# Mutating a minibinder against a DUF4422 protein

The target is a bacterial DUF4422 domain-containing protein.

Target sequence: MDGWDIITTPLNDVRRIGGFSNLKQHWDADEHLRLNDLRHMYDILCERHPDYKTDADAVLNGRTAAFCNMFIMRKEIFFEYNEWLFPLLDGFAMTTDFSKMDMQTTRAVGHLSERLLNIFIAHK

Starting binder sequence: SEAEHQRRLAEMRQLGIDILRALGLDPSDYEIVVLSVRPPKEIRAQFDDGASIVFDLDAGRIVEVKPPN

Structure prediction before any mutation:
């Protein structure tokens, strides 16, 4: 089984949309997102999955991402994605200061998941 | 309403099934993940050899092809 099929929305170019140089700058420009949350997730990802570091750097320093309203994966790939994704999100949530958790932090998890999807796809 | 939201989610899942069938793929082999009830106008399908296509959902046809790596 050498092939896998992932179906997303088309890639968006953050330079064309908002003049941003890369996805990190695009994240940092959002008034509801904190750059430290992105850095925190990046650190967790690279610690737990060092083989993803190159893909994470390429995506986050790159100009394009799929910002999906839906995606489709072959079931075997979806299982692998969930096995990879949810421990990362749990690690982020467990190391975030719950005494200061608010709606903005809750929104960050969804936005982190969106970038993590793009990193997962890039690694495959 | 909850009923309307569930109806829109079901429509998005059916769209995913229709996309898979249009691409010649068996829907029973796939998981369709709906993140919003706003339907996309285009989709991008990627294969493990680097090939990809962009499909225009309104026109029902392929509008971009990237060859294998």
């Amino acid at each position: 089984m050498d092939g896998w099929d992932i179906i997303t929305t088309p890639l968006n170019d953050v330079r064309r949309i908002g003049g941003f140089s890369n996805l990190k700058q695009h994240w940092d420009a959002d008034e509801h997102l904190r750059l430290n949350d992105l850095r925190h997730m990046y650190d967790i990802l690279c610690e737990r999955h060092p083989d993803y570091k190159t893909d994470a750097d390429a995506v986050l320093n790159g100009r394009t991402a799929a910002f999906c309203n839906m995606f489709i994966m072959r079931k075997e790939i979806f299982f692998e994605y969930n096995e990879w994704l949810f421990p990362l999100l749990d690690g982020f949530a467990m190391t975030t200061d719950f005494s200061k958790m608010d709606m903005q932090t809750t929104r960050a998890v969804g936005h982190l998941s969106e970038r993590l999807l793009n990193i997962f796809i890039a690694h495959k | 309403s909850e009923a309307e939201h569930q109806r829109r989610l079901a429509e998005m899942r059916q769209l995913g099934i229709d996309i898979l069938r249009a691409l010649g793929l068996d829907p029973s082999d796939y998981e369709i993940v709906v993140l919003s009830v706003r339907p996309p106008k285009e989709i991008r399908a990627q294969f493990d050899d680097g090939a990809s296509i962009v499909f225009d959902l309104d026109a029902g046809r392929i509008v971009e092809v990237k060859p294998p790596n």

All structures and effects on binding described here are computed predictions, plausible estimates rather than measurements.

## Trial 1: E42->A and Q46->I

The binder mutations E42->A and Q46->I, both in strand 2, are together predicted to boost binding. A42 rests against target P10, as the glutamate did. I46 keeps the backbone hydrogen bond to target I6 and extends the pairing to target D5, while binder R44 gains a hydrogen bond to target T8. Isoleucine is β-branched and suits strands, so it may steady this pairing, although either mutation could account for the gain. The variant becomes the current lead.

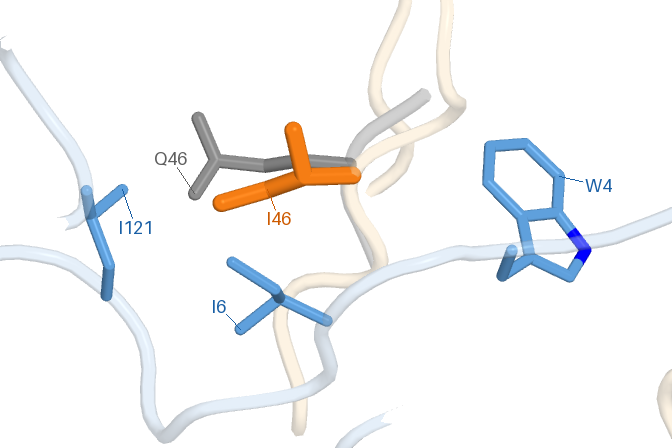
Binder Q46->I, with the old side chain in gray, the new one in orange and target W4, I6 and I121 in blue. Throughout, dashed lines are the polar contacts of just the one model drawn; the text goes by what most predictions agree on, which may be fewer bonds.

## Trial 2: D29->S and D49->S

With the loop mutations D29->S and D49->S, predicted binding is essentially unchanged. Binder residue 29 bonds to target K75 backbone to backbone, which serine does as readily as aspartate. Binder D49 only grazes target M1, and S49 has no lasting contact. Neither carboxylate appears essential, and the current lead stays.

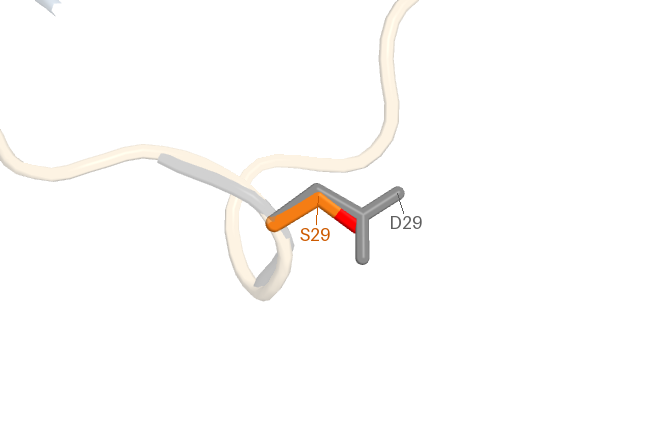
Binder D29->S, with no target residue near enough to be drawn.

## Trial 3: L35->H and D48->L

The variant carrying L35->H and D48->L is predicted to bind more tightly. In one binder loop, D48 holds a negative charge close to target D5. Leucine removes that likely repulsion, makes a backbone hydrogen bond to D5 and nestles against target D5, I6, I77 and K124.

In another loop, H35 keeps the backbone bond to target N69 and the contacts with N69 and F71, but loses target C68. The contacts suggest position 48 as the source of the gain, though neither mutation is tested alone. Both are carried forward.

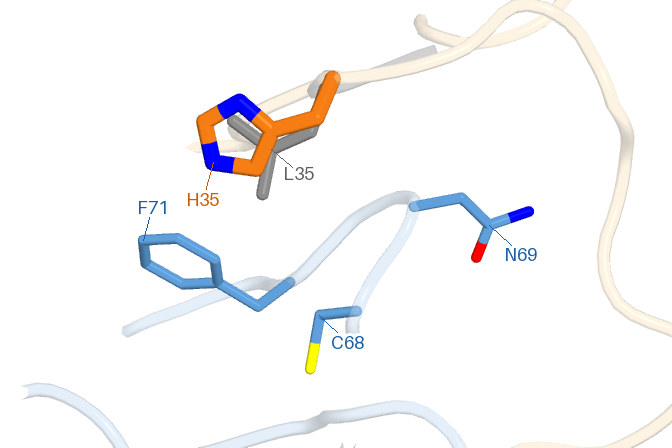
Binder L35->H beside target C68, N69 and F71.

## Trial 4: Y30->L and E31->M

Y30->L and E31->M, in strand 1, are predicted to diminish binding greatly. In the current lead, Y30 lies against target I72, M73 and R74 and hydrogen-bonds to R74 and the backbone of target W4. Binder E31 pairs with the backbone of target M73 and contacts target K75 and F78.

The variant cannot be placed reliably on the target, so its contacts are unknown. Losing the tyrosine's ring and hydroxyl, the glutamate's charge, or both plausibly undermines this strand's grip. Neither mutation is kept.

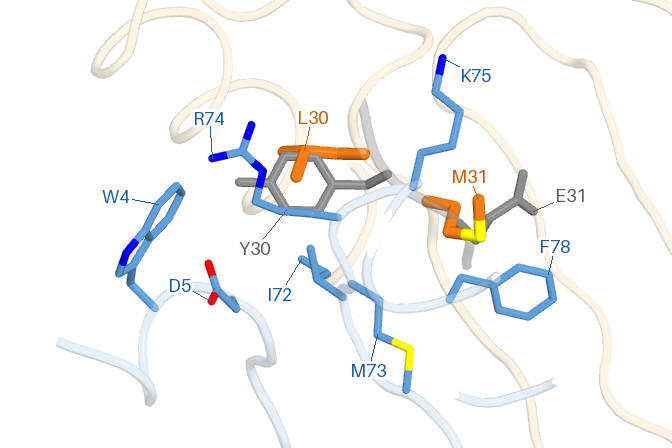
Binder Y30->L and E31->M among target W4, D5, I72, M73, R74, K75 and F78.

## Trial 5: E31->I and A51->I

Predicted binding is far weaker with E31->I and A51->I. Binder I31 preserves the backbone bond to target M73 and the contacts with K75 and F78, but has no negative charge to complement the lysine. In strand 3, I51 loses the alanine's faint contact with target W4.

Elsewhere, binder I46 loses its packing against target I6, and binder L48 parts from target I77 and K124. Extra bulk at position 51 may disturb the neighboring loop. The current lead stands.

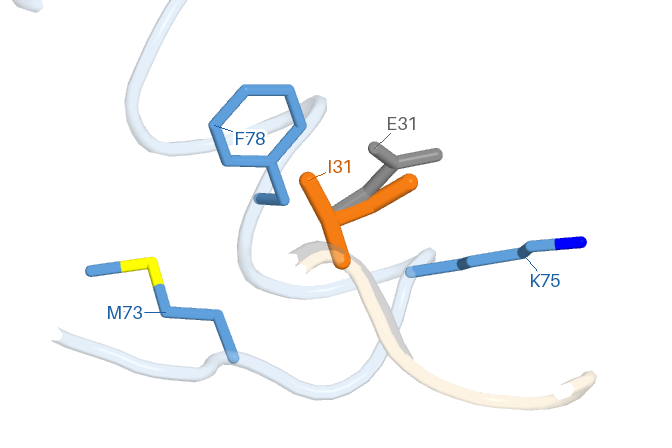
Binder E31->I with target M73, K75 and F78.

## Trial 6: E31->H and A51->G

The pair E31->H and A51->G is disfavored by the calculation. Binder H31 retains the contacts with target M73, K75 and F78, and G51 still brushes target W4, so the contacts offer no explanation. Each replacement of E31 has removed a negative charge near target K75, a possible common cause, but each has had a companion mutation. Here glycine might also loosen strand 3. Both mutations are dropped.

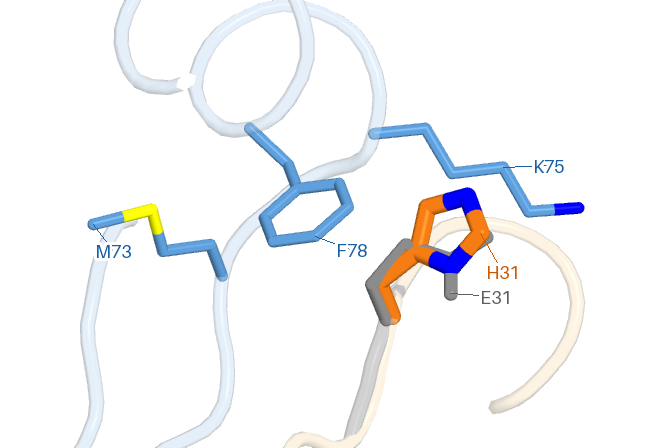
Binder E31->H with target M73, K75 and F78.

## Trial 7: S52->A and I53->L

With S52->A and I53->L in strand 3, the design is predicted to bind more weakly. Binder residue 52 still skims target W4 and residue 53 still leans on it, but binder L25 loses contact with target G3. Leucine branches differently from isoleucine and favors strands less, which may alter the fit around the tryptophan. The current lead is retained.

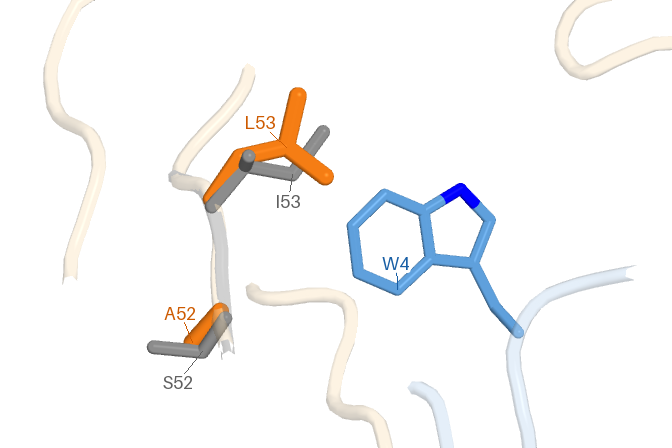
Binder I53->L and S52->A next to target W4.

## Trial 8: S28->D and V54->I

S28->D and V54->I are predicted to diminish binding. Binder loop residue 28 keeps its backbone hydrogen bond to target K75, and residue 54, in strand 3, remains at the fringe of target P10. The packing of binder I46 against target I6 disappears, but the mutated positions show no clear cause. The pair is set aside.

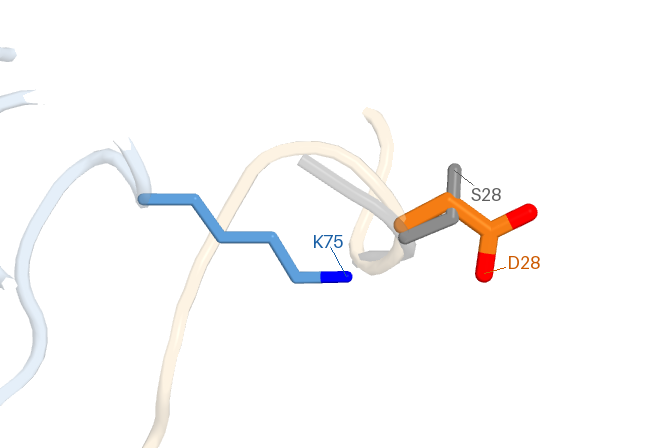
Binder S28->D near target K75.

## Trial 9: P40->L and R44->Y

The calculation strongly disfavors P40->L with R44->Y. Binder P40 sits against target M70, whereas L40 only grazes target T9, N69 and M70. In strand 2, Y44 keeps the backbone pairing with target T8 and contacts T9 and L11, but lacks the arginine's additional hydrogen bond to T8.

Binder V34 now reaches target M70, yet binder L25, A42 and I46 lose their packing against target G3, P10 and I6, respectively. Such scattered losses suggest a shifted fit, perhaps because proline no longer constrains the loop before strand 2. The current lead stays.

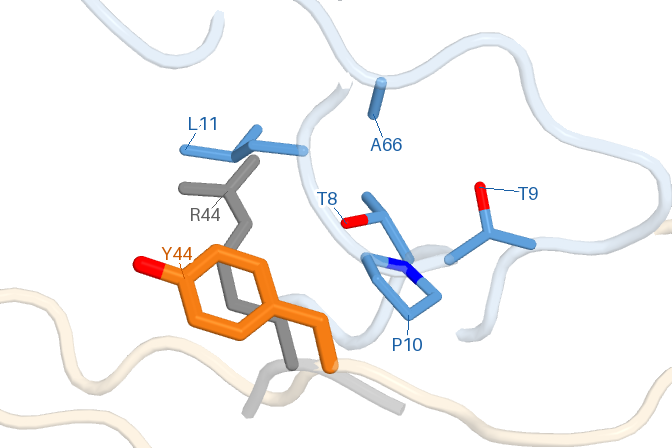
Binder R44->Y with target T8, T9, P10, L11 and A66.

## Trial 10: L23->R and P39->G

After L23->R and P39->G, predicted binding is much weaker. In the current lead, L23 of helix 1 lies against target W4, while loop residue P39 scarcely meets target N69. The variant gives no trustworthy arrangement of the complex. Arginine may bring a charge into a nonpolar cluster, and glycine may make the loop too flexible, but these effects cannot be separated. Neither mutation is kept.

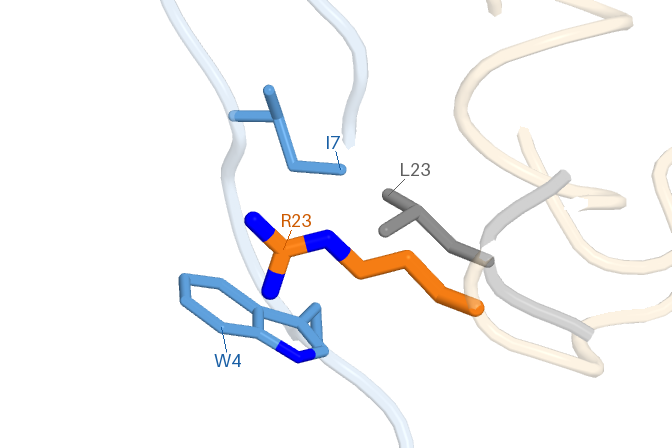
Binder L23->R near target W4 and I7.

## Trial 11: I19->V and I43->T

I19->V in helix 1 and I43->T in strand 2 are predicted to diminish binding sharply. Binder T43 still contacts target I7, and V19 engages I7 more than the isoleucine did, so lost contacts do not explain the result. Both side chains shrink, however, and threonine adds a hydroxyl, which may suit the nonpolar surroundings of target I7 poorly. The current lead is unchanged.

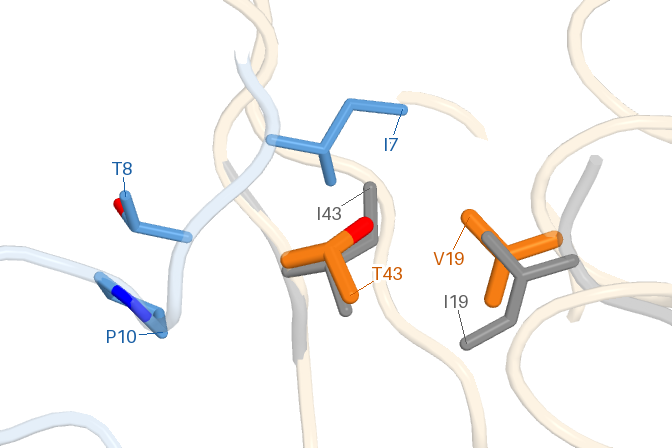
Binder I43->T and I19->V with target I7, T8 and P10.

## Trial 12: L25->F and I46->L

The design with L25->F and I46->L is predicted to bind far more weakly. Binder loop residue 25 still touches target G3 and W4. Binder L46 keeps the backbone bonds to target D5 and I6 and the packing against I6. The contacts leave the large drop unexplained, though phenylalanine could crowd its neighbors, or the loss of β-branching could unsettle strand 2. Both mutations are discarded.

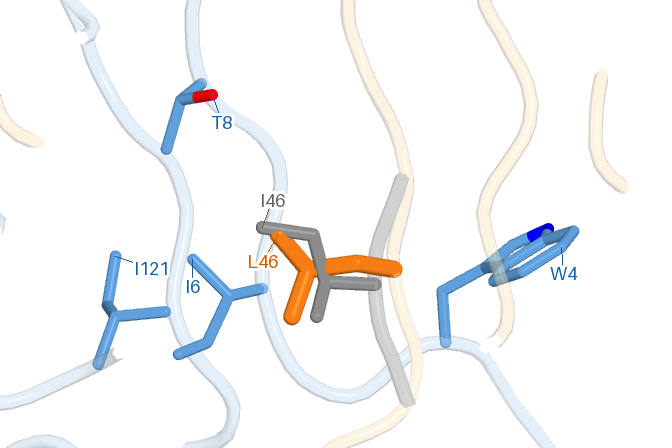
Binder I46->L with target W4, I6, T8 and I121.

## Trial 13: L15->W and I46->F

Predicted binding is weaker with L15->W and I46->F. In helix 1, W15 settles against target M70, which the leucine hardly reached. Binder F46 retains the backbone pairing and adds contacts with target T8 and I121.

Meanwhile, binder L23 loses target W4, binder H35 loses target F71, and binder R44 loses its additional hydrogen bond to target T8. The large rings seem to gain local contact at the expense of the wider fit. The current lead stands.

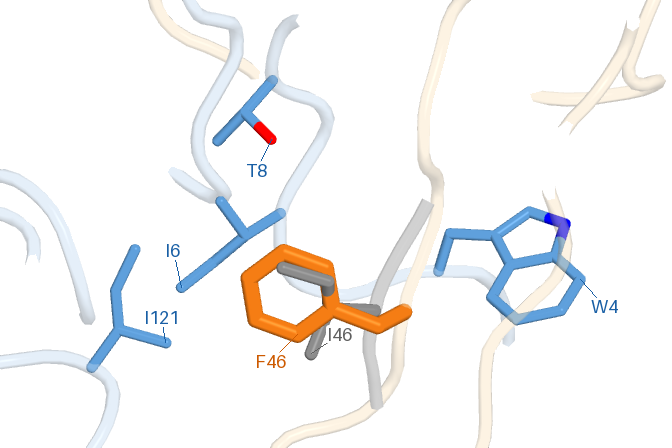
Binder I46->F with target W4, I6, T8 and I121.

## Trial 14: S28->E and F47->R

The pair S28->E and F47->R is favored by the calculation. Binder loop residue 28 keeps its backbone hydrogen bond to target K75. In strand 2, R47 lies against target G3 and W4, as phenylalanine did, but no longer against M1.

No new contact at either position accounts for the gain. Charge complementarity is a possibility, with E28 near target K75 and R47 near target D5. However, S28->D was part of a disfavored pair in trial 8, so a negative charge there does not ensure a benefit. Both mutations join the current lead.

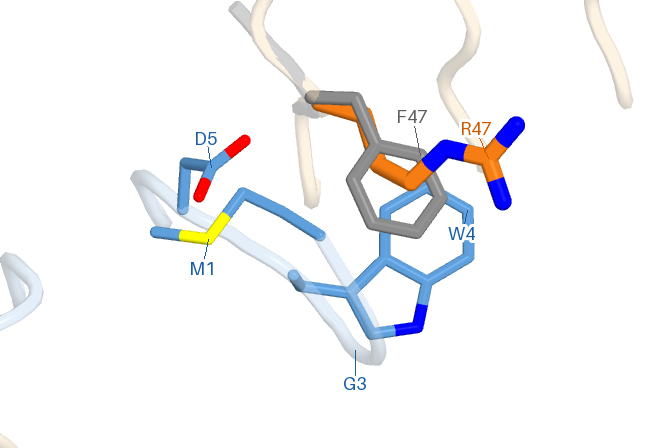
Binder F47->R with target M1, G3, W4 and D5.

## Trial 15: I19->V and R44->E

I19->V with R44->E is predicted to diminish binding. Binder residue 19 remains in marginal contact with target I7. E44 maintains the backbone pairing with target T8 but gives up the arginine's packing against target P10 and L11. Together with trial 9, this suggests that a long, flexible arginine suits the site, although I19->V also appears in the disfavored pair of trial 11. Neither mutation is adopted.

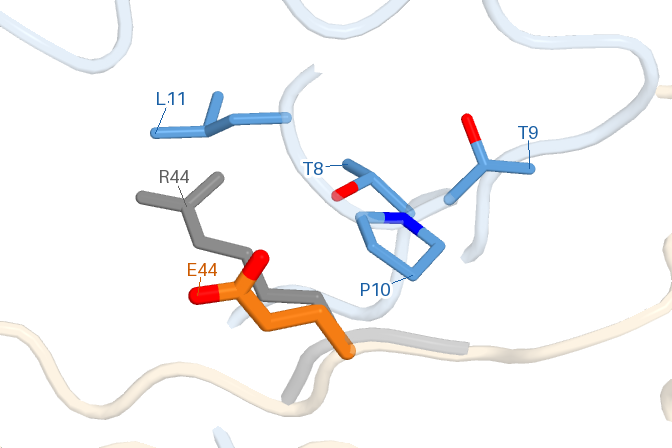
Binder R44->E with target T8, T9, P10 and L11.

## Trial 16: S36->G and R38->Q

The loop mutations S36->G and R38->Q leave predicted binding about the same. Both binder positions keep their backbone hydrogen bonds to target N69, although glycine lacks the serine's packing against it. This loop appears to hold N69 mainly through its backbone, which would explain the tolerance. The current lead stays.

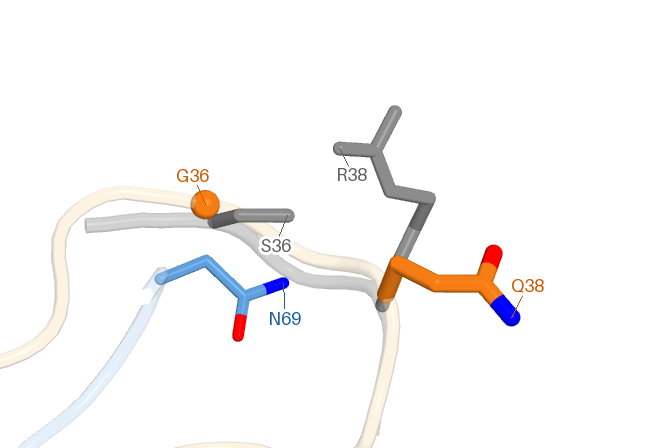
Binder S36->G and R38->Q around target N69.

## Trial 17: H35->Q and S52->L

H35->Q and S52->L make no appreciable difference to predicted binding. Binder Q35 keeps the backbone bond to target N69 and the contact with F71, and adds a hydrogen bond to the backbone of target C68. Binder residues 35 and 36 both lose their packing against N69, so gains and losses may cancel. Binder L52, like the serine, only skims target W4. The mutations are not carried forward.

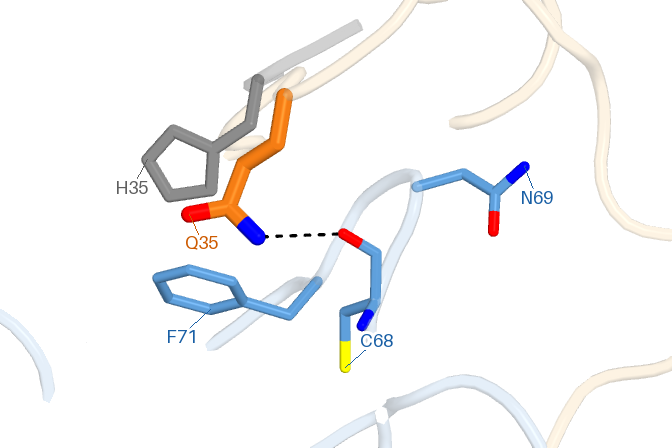
Binder H35->Q beside target C68, N69 and F71.

## The final design

The best design is the lead from trial 14, which carries S28->E, L35->H, E42->A, Q46->I, F47->R and D48->L. It is predicted to bind far more tightly than the starting design, and its interface is modelled with confidence.

Final binder sequence: SEAEHQRRLAEMRQLGIDILRALGLDPEDYEIVVHSVRPPKAIRAIRLDGASIVFDLDAGRIVEVKPPN

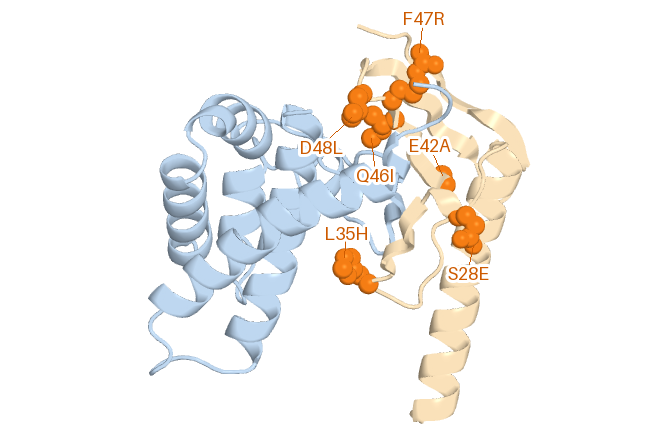
The final complex, with the target in pale blue, the binder in pale orange and side chains that differ from the start as orange spheres.

## What this target wants from a binder

The predictions favor a binder that pairs its backbone with two stretches of the target. Binder residues 29, 31, 33, 35 and 36 follow target K75, M73, F71 and N69, while binder residues 44 and 46 pair with target T8, I6 and D5. Loop positions that bond mainly through the backbone, such as 29, 36 and 38, tolerate the substitutions tried, and position 35 accepts histidine or glutamine.

Around this framework, the favored design places mostly nonpolar side chains. Binder L23, L25, A45 and I53 surround target W4, and binder I43 meets target I7. Binder L20, Y30 and I32 cover target I72, with the tyrosine also supplying hydrogen bonding. Binder V33 lies against target F71 and F78, and binder M12 and P40 against target M70. The calculation also favors designs with glutamate at 31, arginine at 44, β-branched isoleucine at 46, leucine at 48, and E28 together with R47.

The predictions argue against an acidic residue beside target D5, polar replacements at binder positions 23 and 43, the loss of Y30 or P40, and extra bulk at 15, 25, 46 or 51. Because every trial changes two residues, each of these single-position preferences remains an inference.